Q: The target is a fasciclin domain-containing protein from an uncultured Eudoraea species: VDDLSLLVDALIQADAGLVEVLSGDGPFTVFAPTNDAFAALLDALGDDYHSLDDFDTHEEKALLAKVLTYHVVAGAAVASNELSDHQELPTAQGESLFAIINHGVDIRDKSGTDANVIAPDNLASNGIVHIIDKVLLPQEVLDILNPPSH

The starting minibinder is: MSLAERQARMFAENEDAYRRMLRALDELDERYRREGGPGAERRRRTVRRYRRRLVELVEEYRRTGETSISDEEVAPLVMLNMLVEAAEAAQ

Structure prediction before any mutation:
């Protein structure tokens, strides 16, 4: 899984945080960011986060788990041609994503920049994986990484 | 049926999926060994724990039809399996 190797690294790093989060039944829809997408996230987070190993406290691993579970929709294996424009997609993390249909499929998170689905409809035995070009960020995580002014 | 029971049944009844996951975990452990660096041994311990958990899940289900592994403990295996299968589908 070469182009998804940073996603796999994030999964391994988050470990204990994932123990507590996924509770839904299958099938699943997973939005899988590329290595370039993860590199862009780490670059945007600046000097403290050069690699996924830098998420090494209990709180930081929990943060990774929140990000990872925001990429998972439980209970449905939704193919790209089954998505409707502005369709709400509740995630395992708890906050929703929205499908944006415009000459292709984009996924809207809380960050203000949509992720493009660059390789849709990768079938797995328990669901579907759509490969995306940006890491999806829930508001919960954005608030921690970029807290409001006091 | 719980997430853990569904996954135990899937792997127990699909030897190809089970073997594929074991290979993926072994390859990941070897990749981390080869790359080294800070945190590599911690990541290897996690991968080996996932492998033990997977074997335990399948062997118990084949023996008893049940699982003692919780949904939370199985969740990383679910995600990893989806990524492994998606990567193969993209080939």
């Amino acid at each position: 899984v070469d182009d998804l190797s940073l996603l796999v690294d994030a999964l391994i790093q988050a470990d204990a945080g994932l123990v507590e989060v996924l509770s839904g039944d299958g099938p699943f829809t997973v939005f899988a960011p590329t290595n370039d997408a993860f590199a862009a996230l780490l670059d945007a987070l600046g000097d403290d986060y050069h690699s996924l190993d830098d998420f090494d406290t209990h709180e930081e691993k929990a943060l990774l788990a929140k990000v990872l579970t925001y990429h998972v929709v439980a209970g449905a294996a939704v193919a790209s041609n089954e998505l409707s424009d502005h369709q709400e997609l509740p995630t395992a993390q708890g906050e929703s994503l929205f499908a944006i249909i415009n000459h292709g499929v984009d996924i809207r998170d809380k960050s203000g920049t949509d992720a493009n689905v660059i390789a849709p409809d990768n079938l797995a035995s328990n669901g579907i994986v759509h490969i995306i070009d940006k890491v999806l960020l829930p508001q919960e995580v954005l608030d921690i990484l970029n807290p409001p002014s006091h | 049926m719980s997430l853990a029971e569904r996954q135990a049944r899937m792997f127990a009844e699909n030897e190809d999926a089970y073997r594929r996951m074991l290979r993926a975990l072994d390859e990941l452990d070897e990749r981390y060994r080869r790359e080294g660096g800070p945190g590599a041994e911690r990541r290897r311990r996690t991968v080996r724990r996932y492998r033990r958990r997977l074997v335990e899940l399948v062997e118990e289900y084949r023996r008893t039809g049940e699982t003692s592994i919780s949904d939370e403990e199985v969740a990383p295996l679910v995600m990893l399996n989806m990524l492994v299968e998606a990567a193969e589908a993209a080939q």

Where do they meet?

A: Binder helices 2 and 3 meet target V8 and I12 and the acidic D9, D15 and D53. Helix 4 covers a hydrophobic surface including target L11, L22 and F28, and reaches the loop around S125. All structures and outcomes here are predictions, not measurements.

Q: What comes of changing binder V to A at position 47, E to D at 72 and L to N at 83?

A: Predicted affinity is lower. In helix 3, A47 loses valine's contact with target I12. In helix 4, D72 and N83 still touch target V19 and L7, respectively. Poorer hydrophobic coverage may be responsible, but no change is isolated.

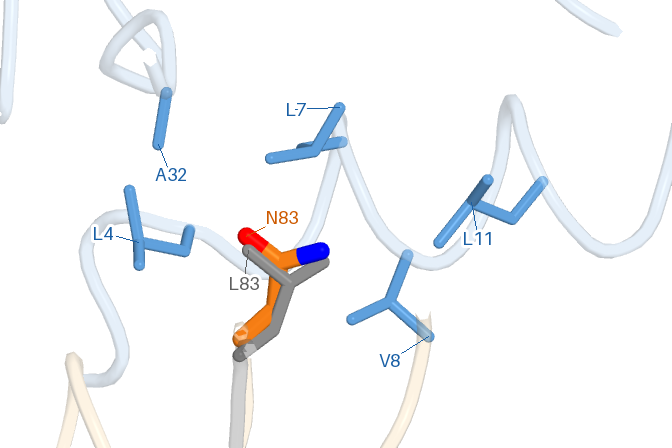
L to N at position 83, with the old side chain gray, the new one orange, and target L7, V8 and L11 blue. Dashes in these pictures mark polar contacts in a single prediction; the text counts only contacts that most of the models share.

Q: And L to R at position 3, Q to W at 7, M to L at 82 and V to I at 84?

A: This design comes out ahead in the prediction and becomes the parent, the basis for further changes. In helix 1, position 3 moves from target F28 to S23, while the broad W7 ring rests against target N126, which glutamine only grazes. L82 keeps most of methionine's contacts, and I84 has no stable partner. Any of these changes could contribute.

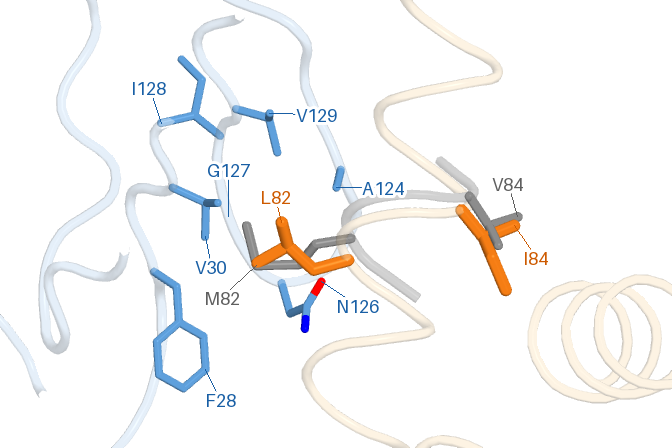
M to L at position 82 and V to I at 84, with target F28, V30 and V129.

Q: What about P to L at position 38?

A: Predicted affinity is essentially unchanged, so the parent stays. Neither side chain at this helix 3 position holds a contact with the target.

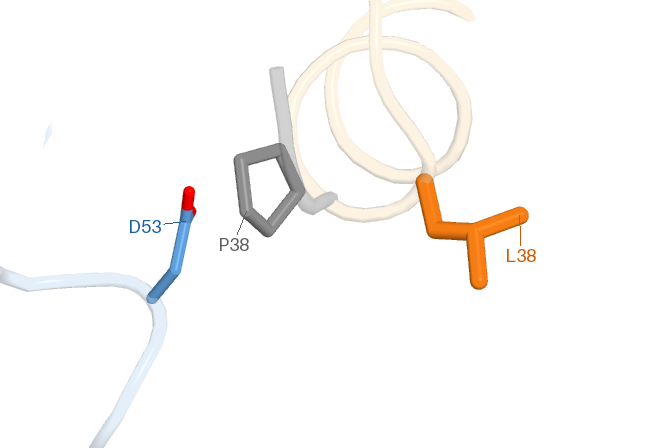
P to L at position 38, with target D53.

Q: How does R to L at position 43 fare?

A: It is expected to enhance affinity and is kept. This helix 3 residue gives up a salt bridge to target D53, stays against I12 and adds Q13. Leucine plausibly suits that hydrophobic isoleucine better than charged arginine does.

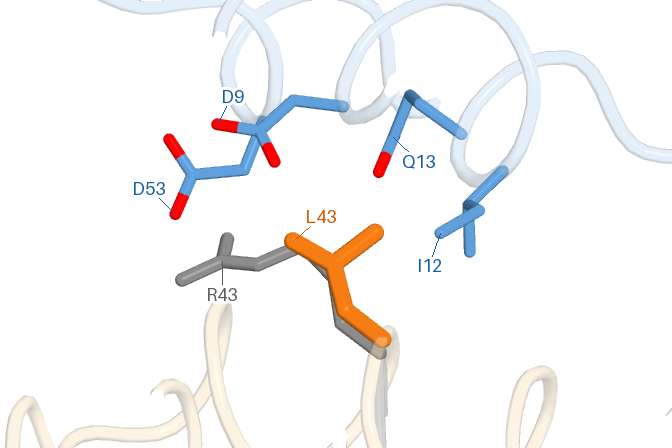
R to L at position 43, with target I12, Q13 and D53.

Q: What of R to P at position 3, M to L at 10, E to S at 13 and P to I at 76?

A: The design is far inferior by the score. P3 loses arginine's hydrogen bond to the backbone of target L22, and nearby W7 leaves target F28, suggesting a loosened helix 1. I76 sits more closely against target L11 and L18 than proline does, while L10 and S13 have no lasting contacts.

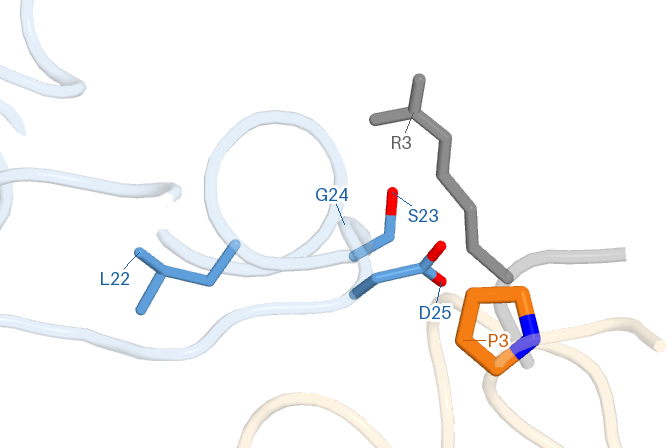
R to P at position 3, with target L22, S23 and D25.

Q: And M to L at position 10, V to L at 78 and E to F at 85?

A: Predicted affinity is much lower. F85 still lies against the target loop, but its ring cannot replace glutamate's hydrogen bonds to S125, a likely cost. L78 trades target F28 for a backbone hydrogen bond to N126, and position 10 remains peripheral.

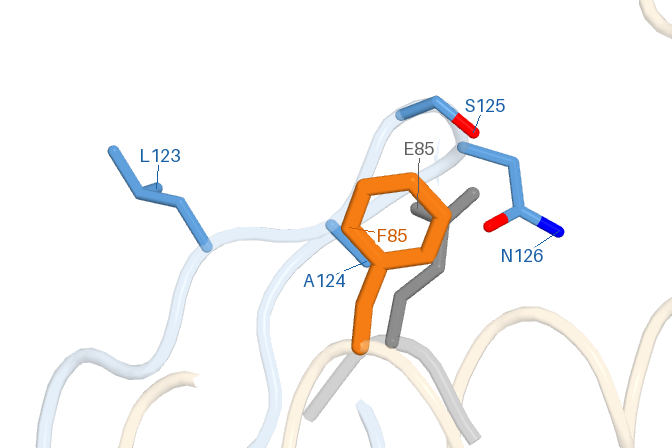
E to F at position 85, with target A124, S125 and N126.

Q: What follows from R to N at position 6, G to I at 39 and R to H at 49?

A: This design is much less likely to bind, by the model. Binder R6 and R49 form salt bridges with target D25 and D15, and their shorter, largely neutral replacements lose both. That probably outweighs any benefit from I39 reaching target D53.

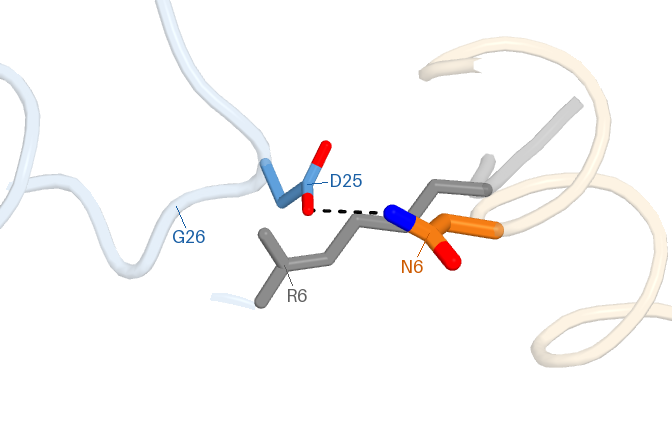
R to N at position 6, with target D25 and G26.

Q: How about G to A at position 39, Y to W at 50 and N to Y at 81?

A: The design is superior by the score and becomes the parent. W50 preserves tyrosine's hydrogen bond to target D15 while spreading over L11, I12 and D15, so its larger ring may explain the gain. A39 touches target D53 more than glycine does, and position 81 still only skims the target loop.

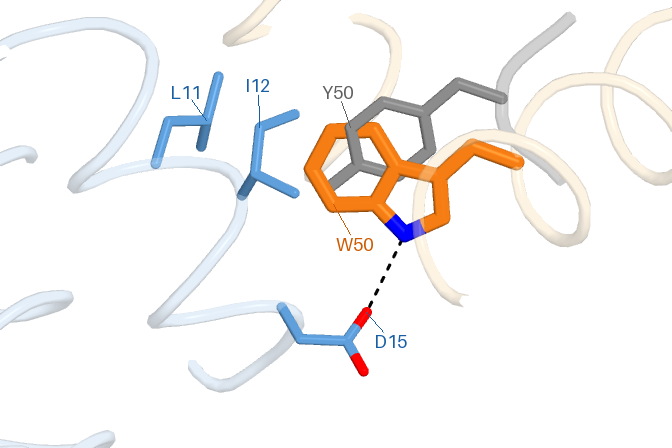
Y to W at position 50, with target L11, I12 and D15.

Q: And L to S at position 28, R to T at 42, W to L at 50 and A to M at 75?

A: It comes out far behind in the prediction, with no reliable placement on the target, so explanations are tentative. The changes remove side chains that engage target V8, D53 and D15, and methionine might crowd target L18 and L22, where alanine fits.

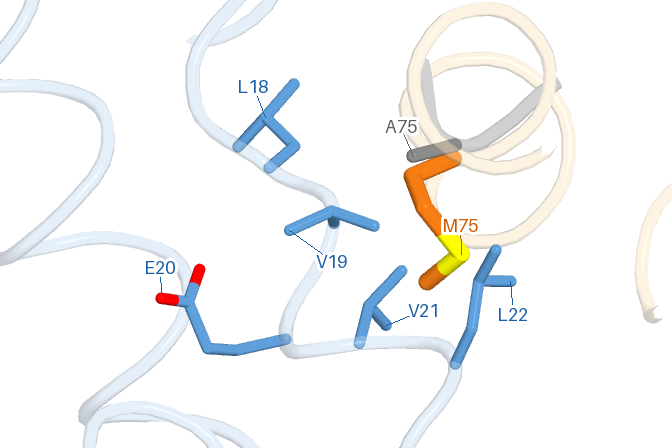
A to M at position 75, overlaid on the parent's pose, with target L18 and L22.

Q: What about Y to I at position 81, E to D at 85 and A to G at 90?

A: These are expected to reduce affinity sharply. D85 keeps hydrogen bonds to target S125 but misses the N126 backbone, G90 loses target I131, and position 81 stays marginal. Shorter reach and glycine's tendency to destabilize helices could both matter.

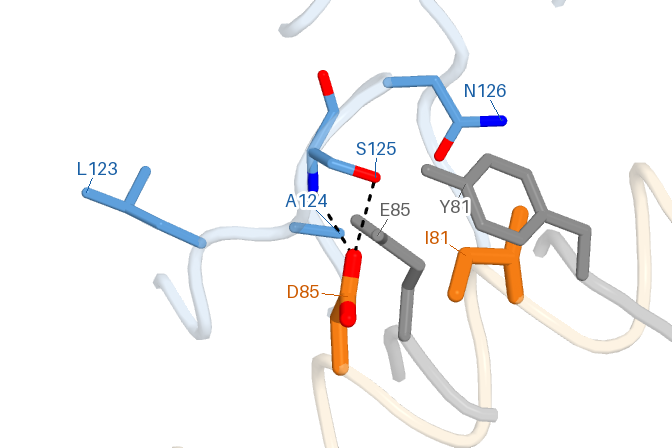
E to D at position 85 and Y to I at 81, with target S125 and N126.

Q: What happens with L to D at position 43, R to G at 49 and L to M at 83?

A: Predicted affinity is far lower. D43 brings negative charge near target D53, whose salt bridge with binder R42 disappears, and G49 loses the bridge to target D15. M83 retains target L7 but not V8 or L11. Charge mismatch is a plausible cause.

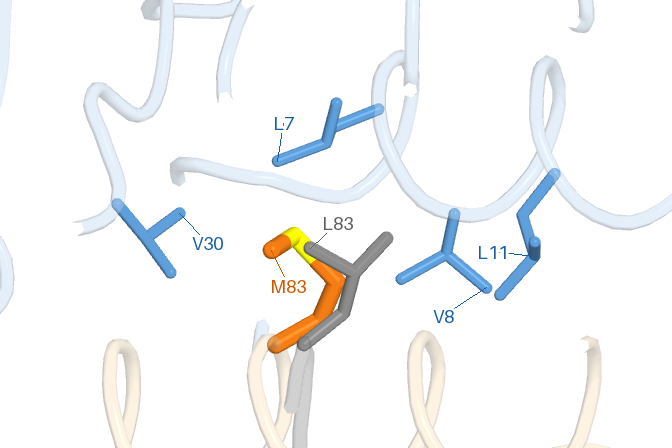
L to M at position 83, with target L7, V8 and L11.

Q: And D to N at position 71?

A: The design falls far behind in the prediction. This helix 4 residue loses its charge and its contact with target L22, and binder A75 and V78 slip off target L18 and V21. The contacts do not reveal why so similar a side chain costs so much.

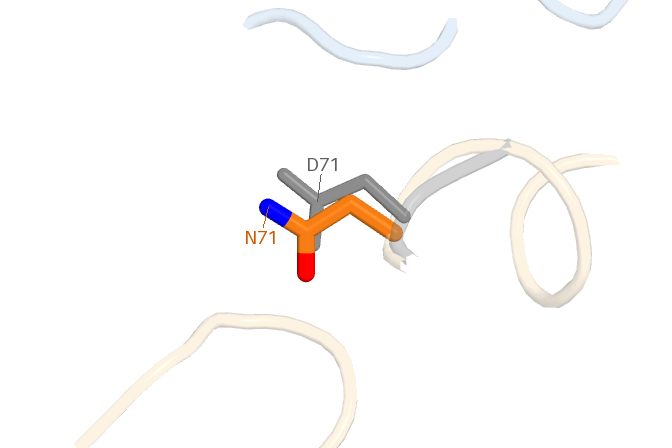
D to N at position 71, with the parent overlaid on the new pose and no target residue near enough to draw.

Q: What of R to E at position 31, Y to H at 32 and L to A at 83?

A: It is about level by the score, and the parent stays. In helix 2, E31 loses the salt bridge to target D9, though H32 maintains a hydrogen bond there. A83 gives up leucine's packing against target L7, V8 and L11. New contacts from binder L28 and M79 to target I12 and L18 may compensate.

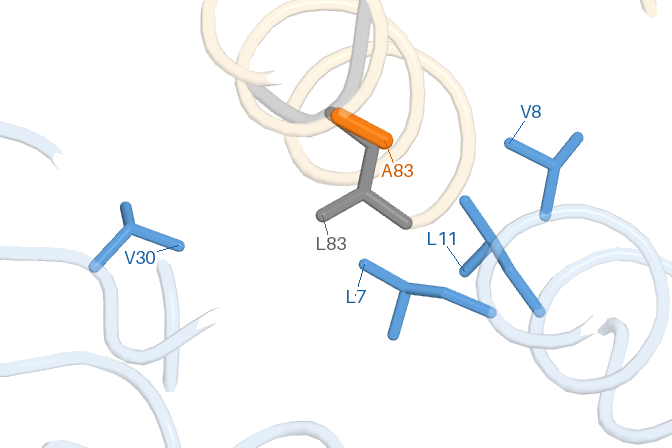
L to A at position 83, with target L7, V8 and L11.

Q: How about R to H at position 49, W to I at 50, D to M at 71 and A to F at 89?

A: By the model, this design is far less likely to bind. H49 and I50 lose the salt bridge and hydrogen bond to target D15, along with most of tryptophan's packing. M71 newly reaches target S23, and F89 swaps target A124 for L123, apparently without making up the loss.

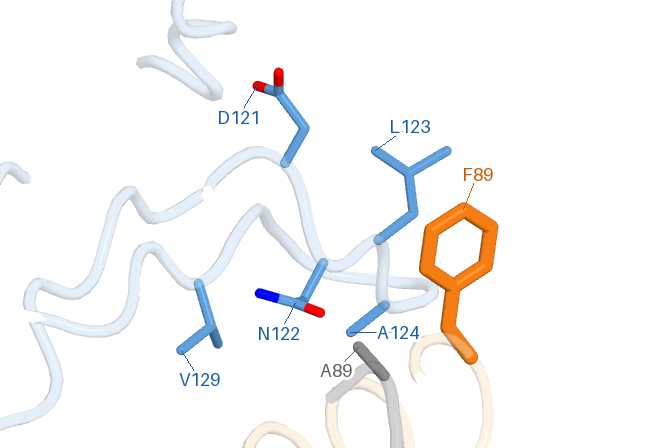
A to F at position 89, with target N122, L123 and A124.

Q: And E to L at position 72?

A: It is expected to reduce affinity greatly. Leucine touches target V19 just as glutamate does, while binder R6, W7 and V78 lose packing elsewhere. The local contact leaves the drop unexplained.

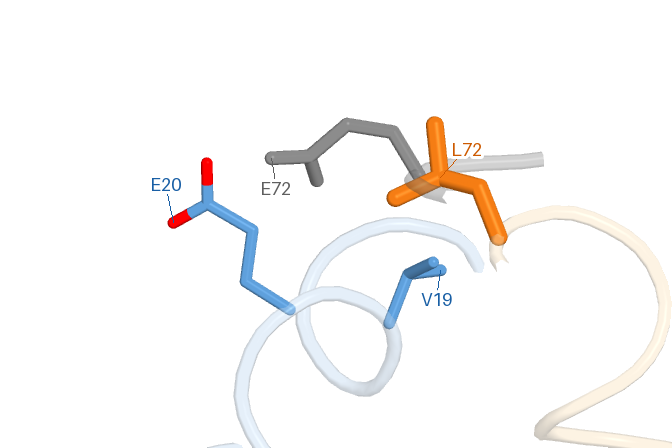
E to L at position 72, with target V19 and E20.

Q: Which design is best overall?

A: The current parent, carrying R3, W7, A39, L43, W50, Y81, L82 and I84, has far higher predicted affinity than the start and a confidently modelled interface: MSRAERWARMFAENEDAYRRMLRALDELDERYRREGGPAAERLRRTVRRWRRRLVELVEEYRRTGETSISDEEVAPLVMLYLLIEAAEAAQ

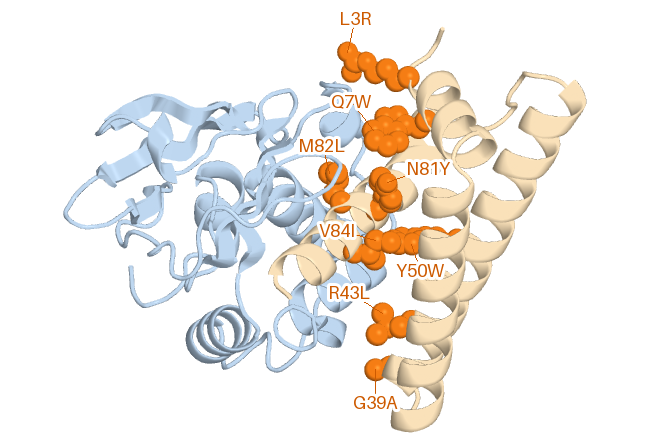
The final complex, with the target pale blue, the binder pale orange and changed side chains as orange spheres.

Q: What does this target want from a binder?

A: The predictions favor hydrophobic packing bordered by polar partners. On helix 3, they favor leucine at 43 against target I12, the only gain isolated, and probably tryptophan at 50, combining a broad ring with a hydrogen bond to target D15. On helix 4, nonpolar A75, V78, M79 and L82 cover the target's L11, L22 and F28 surface.

Designs fare better keeping binder R6, R42 and R49 opposite target aspartates, and E85 against the target's S125 loop, though that evidence comes from combined changes. Single changes support keeping the acidic binder residues D71 and E72. The predictions disfavor neutralizing those acids, and probably also placing negative charge near target D53 or stripping target D15 of its partners.